# Design review: a minibinder against a Patescibacteria arsenite methyltransferase

This site on the arsenite methyltransferase from the Patescibacteria group is mostly loop, so a binder must satisfy exposed backbone groups while covering hydrophobic side chains scattered among arginines and lysines. The design is a helical minibinder of 72 residues. Every structure here, and every gain, loss or unchanged result, is computed rather than measured.

Target sequence: MSNQVIGLSRPEEILKRIGIRDNAQAADFGCGNGYFSVPLAKIVNQGKVYAVDVVKETLEAVKSKADLEGISNIETIHCNLEVLGSSKLDAHSMDFVLMRNILFQSQKKEEIIKEARRVLKEGGQLVIIEWIASSTLAPKGGWLISQEEARQLAENEGLLFEKELEIDSQHYGLVFRG

Starting binder: QKSIEEILKIFKKERKEAKGPKSIEEYYEVLKELRDLFSDVHYKDDDGPELSSLYEMVVDLFVEFIFEKEED

Computed backbone of the complex, before any changes:
């Protein structure tokens, strides 16, 4: 069974499609084990990645992976993004915010988007990546959010929709400007 | 019904023993079983958010596994 049959993409391919400047201040909201944070840190090699997660153990994995790969521009932040201001990042400080597979885990999606909006610079880029609910691997028991609903939530918080981003057959991607 | 502790125990044991799935097809079948398990328990337990995070970690490891096999 090939990658094409399963329909999952590498984070490096996805990040290339986004087009992130090498000096960006970037945040990975809901970073998990650093699957996107580590390749993102390589792209923004003159900038910095803030890897944010509510689960402390995943942040220890991020630190370990960064150490093994000789990456020095990742900082981890342990917080609950459902609380406005919880990241302690300054308002309007991020050039880029990634929200990959975090919204489906929350009933307070609007609050997570408010925190992303707060930290995002004017003209900064927010990317939302979420499960397509009908996809083979989508976890059906969560609070999955359709592409249309995710777009509406972000626009309600004052983000400006820019484009759809091609991800894979399991996920949709949306790009917004702050 | 498996608890989040049982799922973590299975996953950690497989990583310790270096005996995890040996093919893309085997891993995909395991992933589908975990998907169904997480779908059953996601709303019912206080650990729902942690269970979702675990599923995401396993999916991410599956992508790494696929690309490792393609490089060989």
């Amino acid at each position: 069974m090939s990658n094409q049959v399963i329909g999952l993409s590498r984070p490096e391919e996805i990040l290339k499609r986004i087009g992130i400047r090498d000096n960006a201040q970037a945040a990975d909201f809901g970073c998990g084990n650093g699957y996107f944070s580590v390749p993102l840190a390589k792209i923004v090699n003159q900038g910095k990645v803030y890897a944010v997660d509510v689960v402390k153990e995943t942040l220890e994995a991020v630190k370990s992976k960064a150490d093994l790969e000789g990456i020095s521009n990742i900082e981890t932040i342990h917080c609950n993004l459902e609380v406005l201001g919880s990241s302690k990042l300054d308002a309007h400080s991020m050039d880029f915010v990634l929200m990959r597979n975090i919204l489906f885990q929350s009933q307070k999606k609007e609050e997570i988007i408010k925190e992303a909006r707060r930290v995002l610079k004017e003209g900064g880029q927010l990317v939302i990546i979420e499960w397509i609910a009908s996809s083979t691997l989508a976890p059906k028991g969560g609070w999955l959010i359709s592409q249309e609903e995710a777009r509406q939530l972000a626009e309600n918080e004052g983000l400006l929709f820019e484009k759809e981003l091609e991800i894979d057959s399991q996920h949709y991607g949306l790009v917004f400007r702050g | 019904q498996k608890s989040i502790e049982e799922i973590l125990k299975i996953f950690k044991k497989e990583r310790k023993e270096a005996k995890g799935p040996k093919s893309i097809e085997e891993y995909y079948e395991v992933l589908k079983e975990l998907r169904d398990l997480f779908s059953d328990v996601h709303y019912k337990d206080d650990d729902g958010p942690e269970l979702s995070s675990l599923y995401e970690m396993v999916v991410d490891l599956f992508v790494e596994f696929i690309f490792e096999k393609e490089e060989d």

Each mutant is compared with the baseline, the best design so far. Mutated residues always belong to the binder, and their contact partners to the target.

1. Glu25 to Tyr changes a contact with target Met1, and Glu56 to Met replaces a side chain hydrogen-bonded to target Asn101 and Trp131. Predicted affinity is about unchanged, and the baseline stays. Both positions lose their hydrogen bonds but keep their packing, and Tyr25 adds target Val5, which may offset the loss.

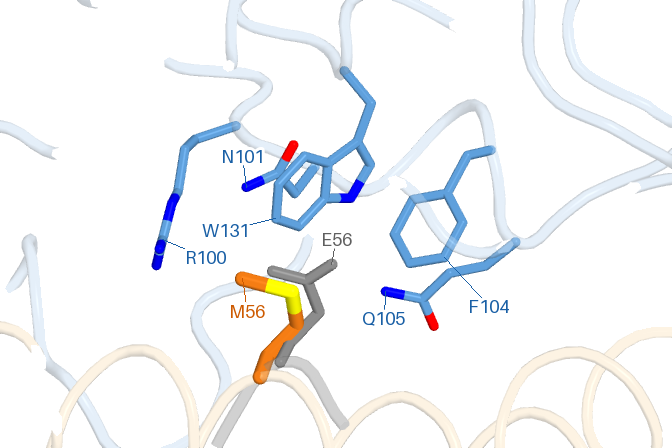
Glu56 to Met near target Asn101, Phe104 and Trp131, with the old side chain gray, the new one orange and target residues blue. Dashes in these pictures mark polar contacts in a single prediction; the text counts only contacts that most of the models share.

2. Glu25 to Asp, Tyr43 to Phe, Val63 to Ser and Glu71 to Gly alter contacts with target Met1, Gly141 through Trp143, Leu8 and Tyr35, and Arg10, respectively. Computed binding holds level, and none is kept. Phe43 stays on its loop while the other contacts fade, suggesting that they contribute little here.

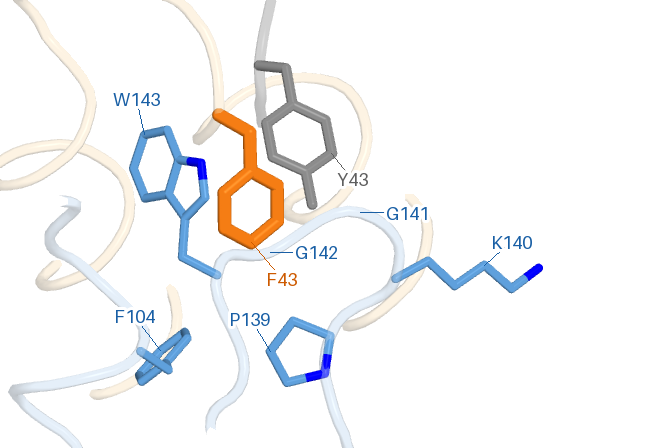
Tyr43 to Phe beside the target loop from Pro139 through Trp143.

3. Tyr28 to Trp and Tyr55 to Leu change two neighbors of target Leu137, Glu64 to Lys reverses a charge paired with Lys65, and Phe67 to Trp enlarges a ring against Asn3 and Arg10. Predicted affinity decreases. No reliable binding mode emerges, so crowding and charge repulsion are only possible explanations.

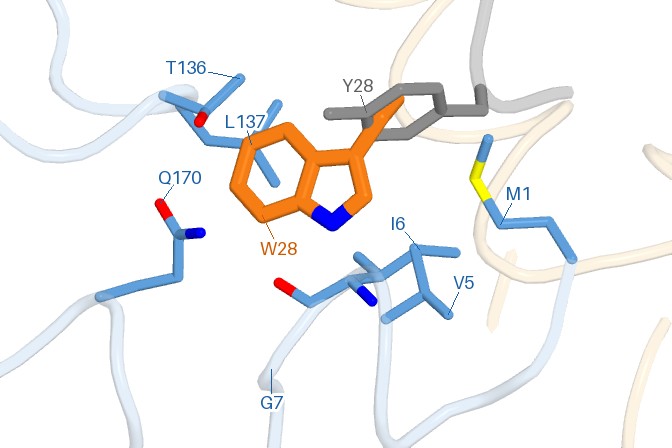
Tyr28 to Trp, overlaid on the baseline pose near target Met1, Ile6 and Leu137.

4. Binder Leu8 to Arg lies away from the interface, Arg35 to Gln changes a hydrogen-bond donor to the target's Thr136 backbone, and Val63 to Thr alters packing against target Leu8 and Tyr35. Predicted affinity increases, and all three enter the baseline. Gln35 bonds to the backbones of both Thr136 and Ala138. The binder shifts, so its Tyr28 bonds to the Val5 backbone while its Ser39 loses two hydrogen bonds. An amide, able to donate and accept, plausibly suits this loop, though its effect is not isolated.

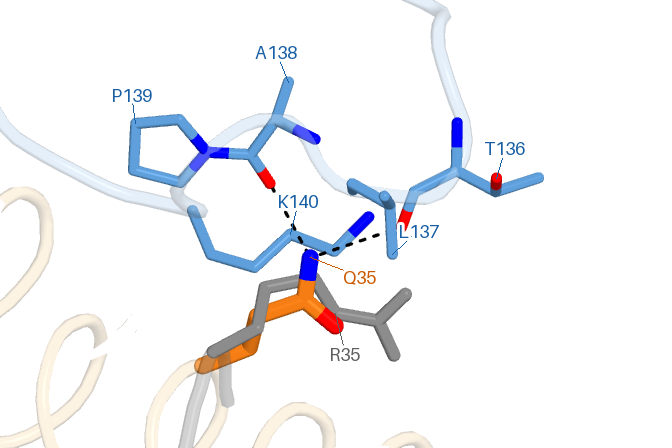
Arg35 to Gln beside target Thr136, Ala138 and Lys140.

5. Ile24 to Asp and Tyr27 to Phe change residues near target Val5 and Leu8. Tyr55 to Val removes a hydroxyl bonded to the Leu137 backbone, and Asp60 to Gln neutralizes a partner of Arg100. The calculation strongly disfavors the set and cannot place the binder reliably. Losing two polar anchors together may be responsible.

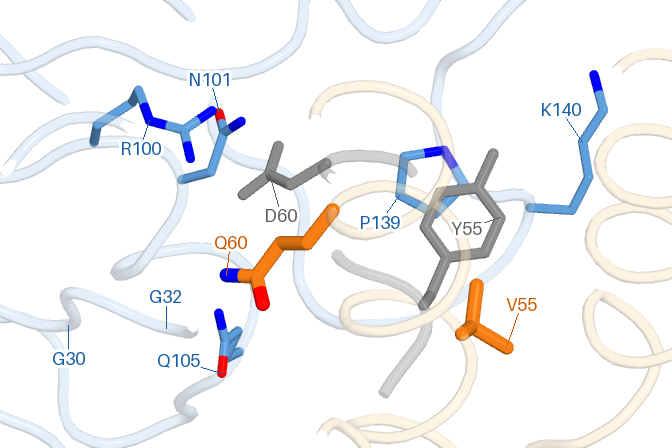
Tyr55 to Val and Asp60 to Gln, overlaid on the baseline pose near target Arg100 and Pro139.

6. Glu64 to Lys replaces the salt-bridge partner of target Lys65, and Phe67 to Met replaces a ring against Ile6, Ser9 and Arg10. Computed binding goes down. Lys64 retains only packing with target Tyr35, and Met67 loses Ile6. Both the like charges and the reduced coverage could contribute.

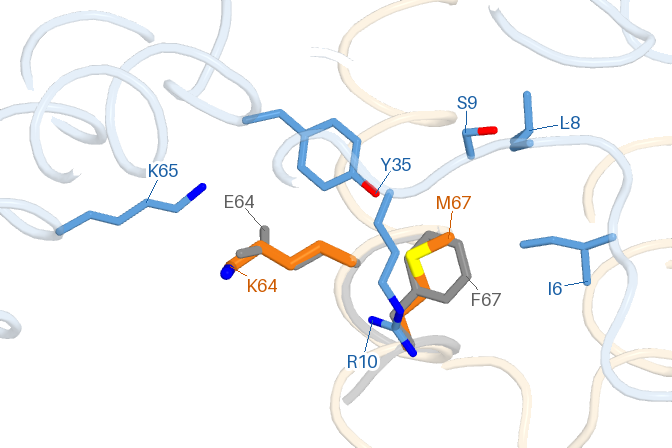
Phe67 to Met and Glu64 to Lys with target Arg10, Tyr35 and Lys65.

7. Tyr28 to Phe removes the hydroxyl bonded to the target's Val5 backbone, and Asp60 to Phe replaces an acid paired with Arg100. Predicted affinity decreases sharply, leaving no dependable model of the complex. As in mutant 5, the lost Asp60 salt bridge is a suspect.

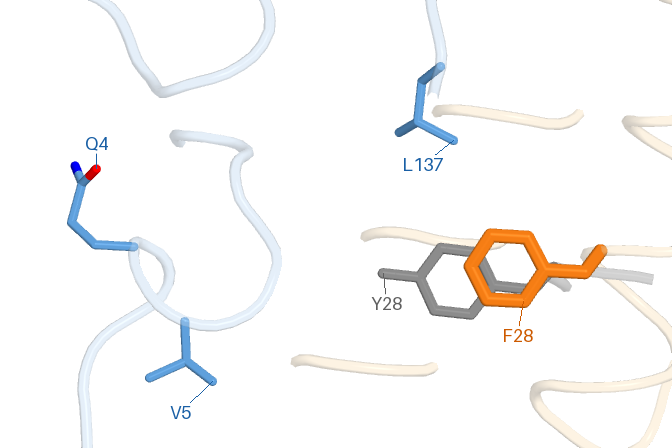
Tyr28 to Phe near target Gln4, Val5 and Leu137.

8. Phe38 to Ser shrinks a residue covering target Pro139 through Gly142, and Glu64 to Leu removes the acid facing Lys65. Glu25 to Ala and Tyr27 to Phe affect residues with little or no contact. Together they are expected to hurt. Phe27 gains target Ile6, but Ser38 only grazes Gly141 and the salt bridge disappears, which probably outweighs that gain.

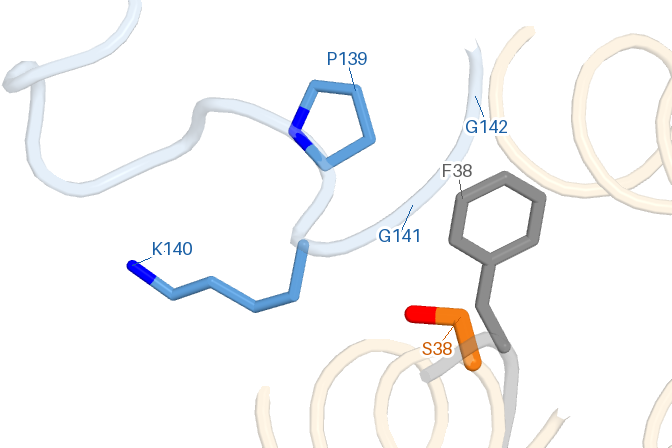
Phe38 to Ser against target Pro139 through Gly142.

9. Glu70 to Gln neutralizes a partner of target Arg10, while Phe11 to Ser and Glu25 to His change residues without lasting contacts. The mutant is disfavored by the calculation. Gln70 merely brushes Val5 and Arg10, and binder Ile24 and Tyr28 lose Val5. The missing charge may matter, as may looser packing within the binder without Phe11.

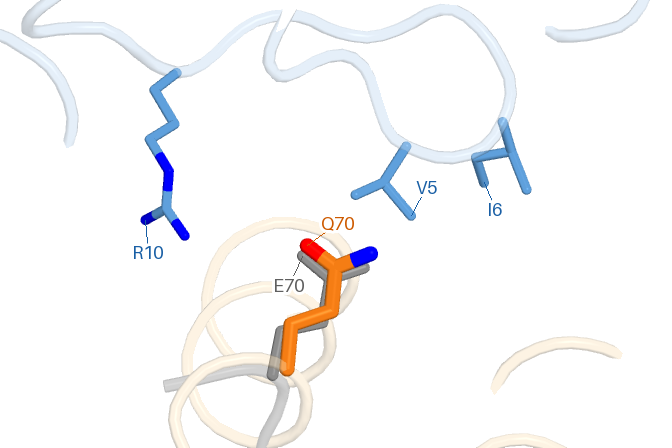
Glu70 to Gln near target Val5, Ile6 and Arg10.

10. Tyr28 to Asn removes a ring from target Val5 and Leu137, and Glu56 to Ser shortens a partner of Arg100, Asn101 and Trp131. Phe67 to Met, at Ile6, Ser9 and Arg10, and Phe11 to Leu, off the interface, accompany them. Computed binding goes down. Asn28 loses contact, Ser56 scarcely reaches the target, and Met67 keeps only Arg10, so the smaller side chains apparently leave the site underfilled.

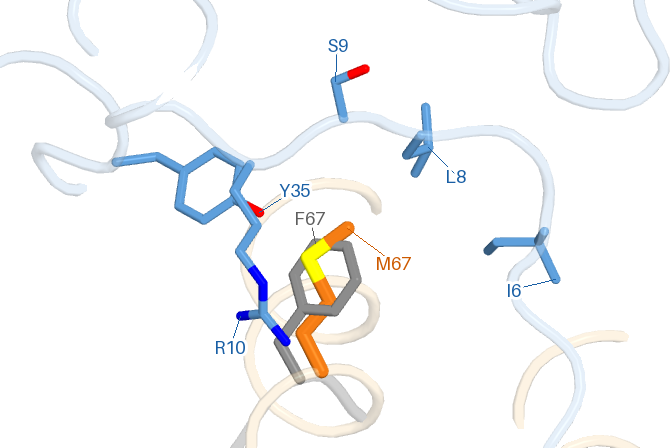
Phe67 to Met beside target Ile6, Ser9 and Arg10.

11. His42 to Glu changes a contact with target Gly141 through Trp143, Ser52 to Asn one with Phe104 and Gln105, and Ser53 to Arg a faint one with Val55 and Gln105. Leu61 to Met involves no steady contact. The predicted effect is neutral, so none carries forward. Asn52 bonds to the Phe104 backbone and Arg53 lies along Val54, Val55 and Gln105, but Glu42 leaves its loop. Gains and losses may cancel.

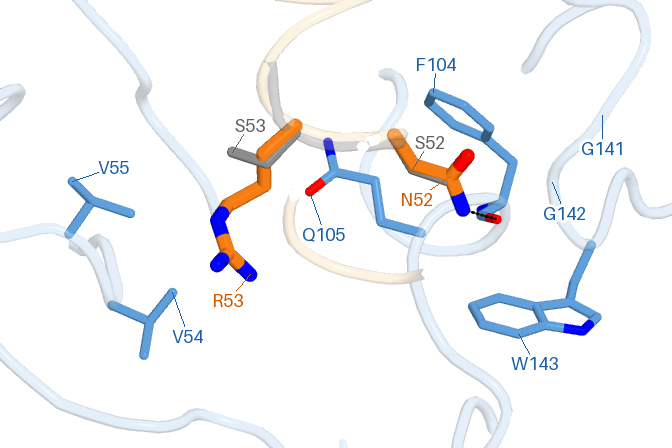
Ser52 to Asn and Ser53 to Arg near target Val55, Phe104 and Gln105.

12. Tyr28 to Phe and Glu70 to Tyr replace polar partners of the target's Val5 backbone and Arg10, while Tyr27 to His and Ser53 to Val alter marginal contacts. Predicted affinity decreases. Val53 meets target Val55 and Thr58, but Phe28 keeps only Leu137, and His27 and Tyr70 hold no contact. The lost hydrogen bond and salt bridge are plausible causes.

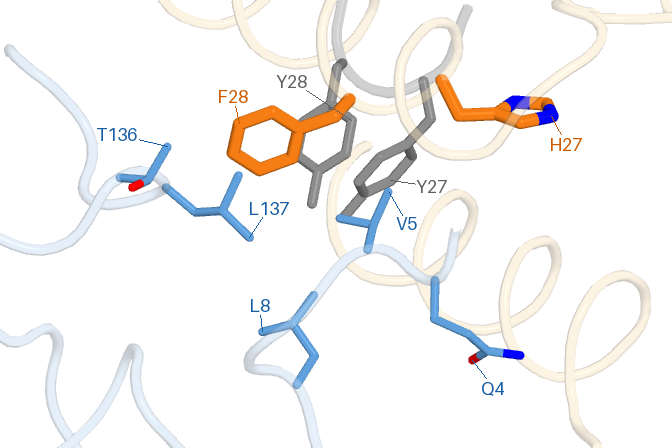
Tyr28 to Phe and Tyr27 to His near target Val5, Leu8 and Leu137.

13. Phe38 to Gln replaces the ring on target Pro139 through Gly142, and Ile66 to Glu changes a contact with Ile6. Tyr43 to Asn and Ser53 to Arg affect residues with little or no contact. Computed binding goes up, and all four join the baseline. Gln38 keeps most of the packing and bonds to the Lys140 backbone, Arg53 meets Val55, Glu66 meets Val5, and Asn43 grazes Trp143. Binder Ser52 also bonds to the Gly142 backbone, while Tyr28 trades Val5 for Ile6. Unlike serine at 38, glutamine seems long enough to engage the loop, though credit cannot be assigned to one mutation.

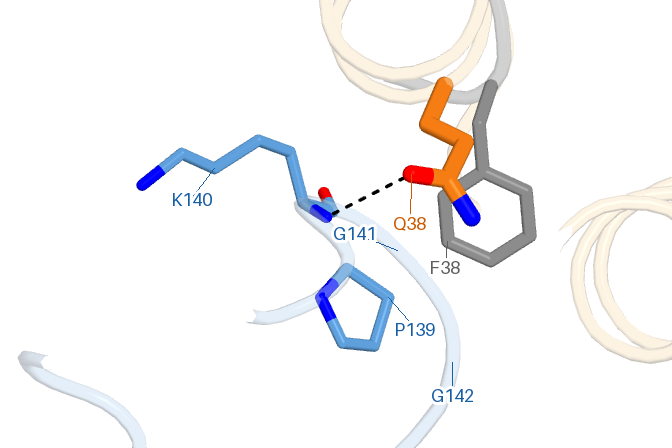
Phe38 to Gln against target Pro139 through Gly142.

14. Pro49 to His changes a contact with target Trp143, Glu50 to Arg lies off the interface, and Glu56 to Gln neutralizes a partner of Arg100. Predicted affinity hardly moves, and the baseline stands. His49 stays on Trp143, and Gln56 keeps the hydrogen bonds to Asn101 and Trp131, suggesting that this salt bridge is dispensable.

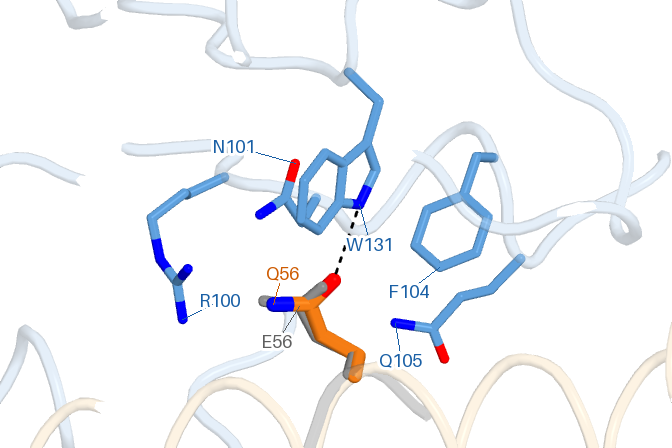
Glu56 to Gln among target Arg100, Asn101 and Trp131.

15. Gln1 to Gly alters the free end of the binder, and Phe67 to Tyr adds a hydroxyl to a ring lying against target Asn3 through Val5, Ser9 and Arg10. The pair is favored by the calculation and carried forward. Tyr67 bonds to the backbones of target Asn3, Val5 and Leu8 while retaining much of the packing. Since position 1 makes no contact, the hydroxyl is the likelier cause.

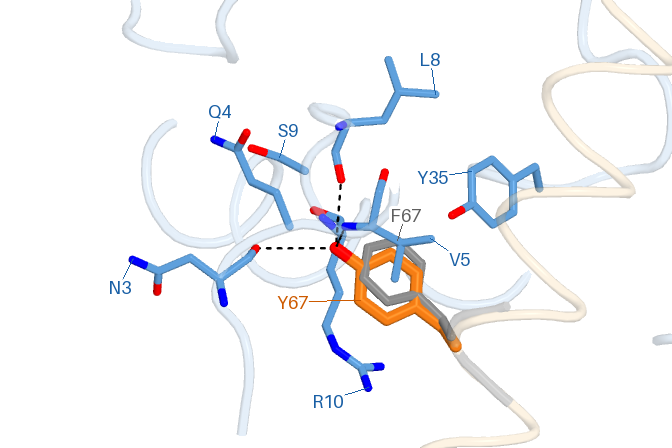
Phe67 to Tyr near target Asn3, Val5, Leu8 and Arg10.

16. Asp46 to Tyr lies off the interface, Pro49 to His faces target Trp143, and Ser52 to Asn replaces the hydroxyl bonded to the Gly142 backbone. The combination is expected to hurt. His49 gains a bond to the Gln105 backbone, but Asn52 lacks the Gly142 bond, and binder Arg53 loses Val54 and Gln105. Both interface mutations appeared in neutral mutants earlier, so their cost may depend on context.

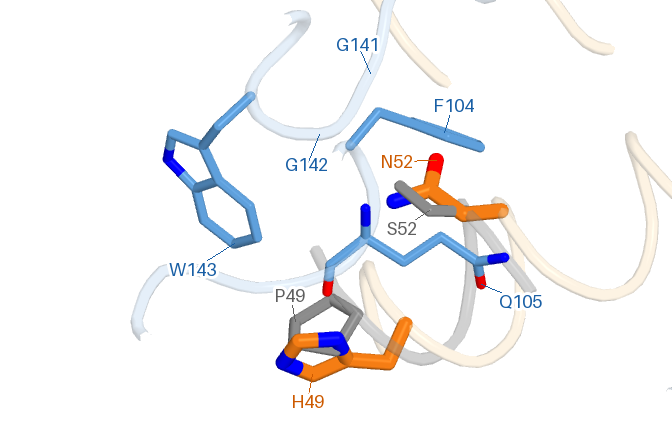
Ser52 to Asn and Pro49 to His near target Gln105, Gly142 and Trp143.

17. Glu25 to Gln changes a residue without steady contact, and Pro49 to His again changes the one against target Trp143. Computed binding goes down steeply. His49 still touches Trp143, while binder Arg53 loses Gln105 and binder Phe62 loses Ile6. These modest changes do not explain so large a drop.

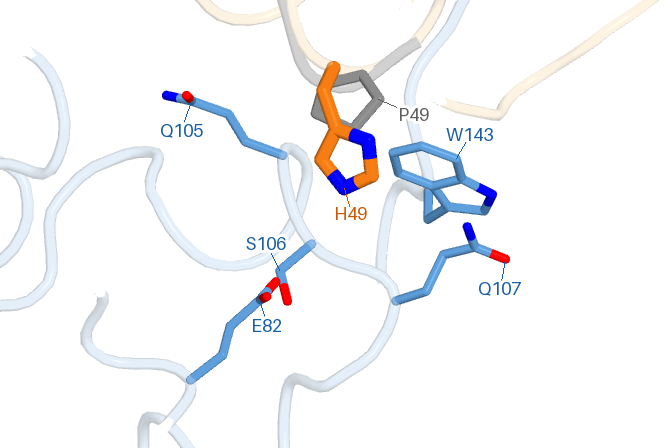
Pro49 to His beside target Gln105 and Trp143.

18. Tyr28 to Leu, Pro49 to Asp and Tyr67 to Asp replace residues on target Ile6 and Leu137, Trp143, and the N-terminal loop, respectively, with Glu17 to Ser outside the interface. The calculation strongly disfavors this mutant and finds no trustworthy arrangement. Removing two aromatic rings and putting acids against nonpolar groups probably costs too much.

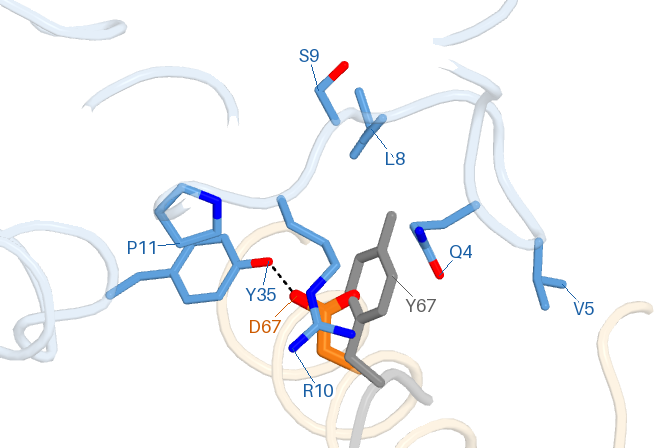
Tyr67 to Asp near target Val5, Leu8, Ser9 and Arg10.

Mutant 15 is the best design overall, with predicted affinity far above the start and a confidently modelled interface. It carries Gln1 to Gly, Leu8 to Arg, Arg35 to Gln, Phe38 to Gln, Tyr43 to Asn, Ser53 to Arg, Val63 to Thr, Ile66 to Glu and Phe67 to Tyr.

Final binder: GKSIEEIRKIFKKERKEAKGPKSIEEYYEVLKELQDLQSDVHNKDDDGPELSRLYEMVVDLFTEFEYEKEED

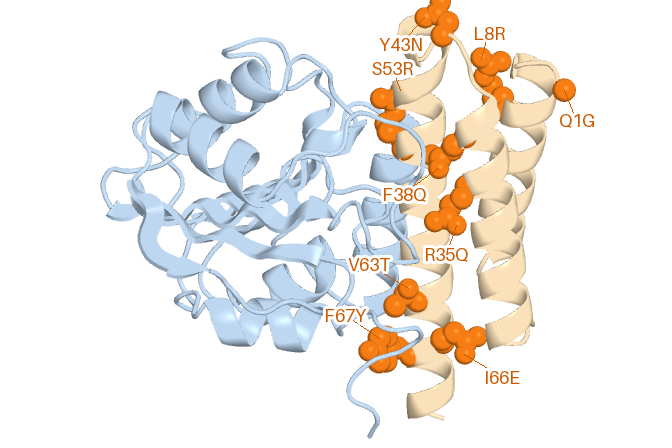
The final complex, with the target pale blue, the binder pale orange and side chains that differ from the start as orange spheres.

The predictions favor side chains that pack against this target's loops while hydrogen-bonding to their backbone. On the binder, that means tyrosine at 67 for the N-terminal loop, and glutamines at 35 and 38, serine at 52 and tyrosine at 55 for target Thr136 through Gly142. Binder Tyr28 covers Ile6 and Leu137, while binder Pro49 and Val59 meet Trp143 and Trp131. Acids at 60, 64 and 70 are favored opposite target Arg100, Lys65 and Arg10, whereas position 56 appears to need reach more than charge.

Because mutations always come in groups here, the cautions are inferences. The calculations disfavor designs that drop those three acids, remove the rings at 28, 55 or 67, or shrink position 38 to serine, and on the final design they disfavor every mutant that replaces Pro49.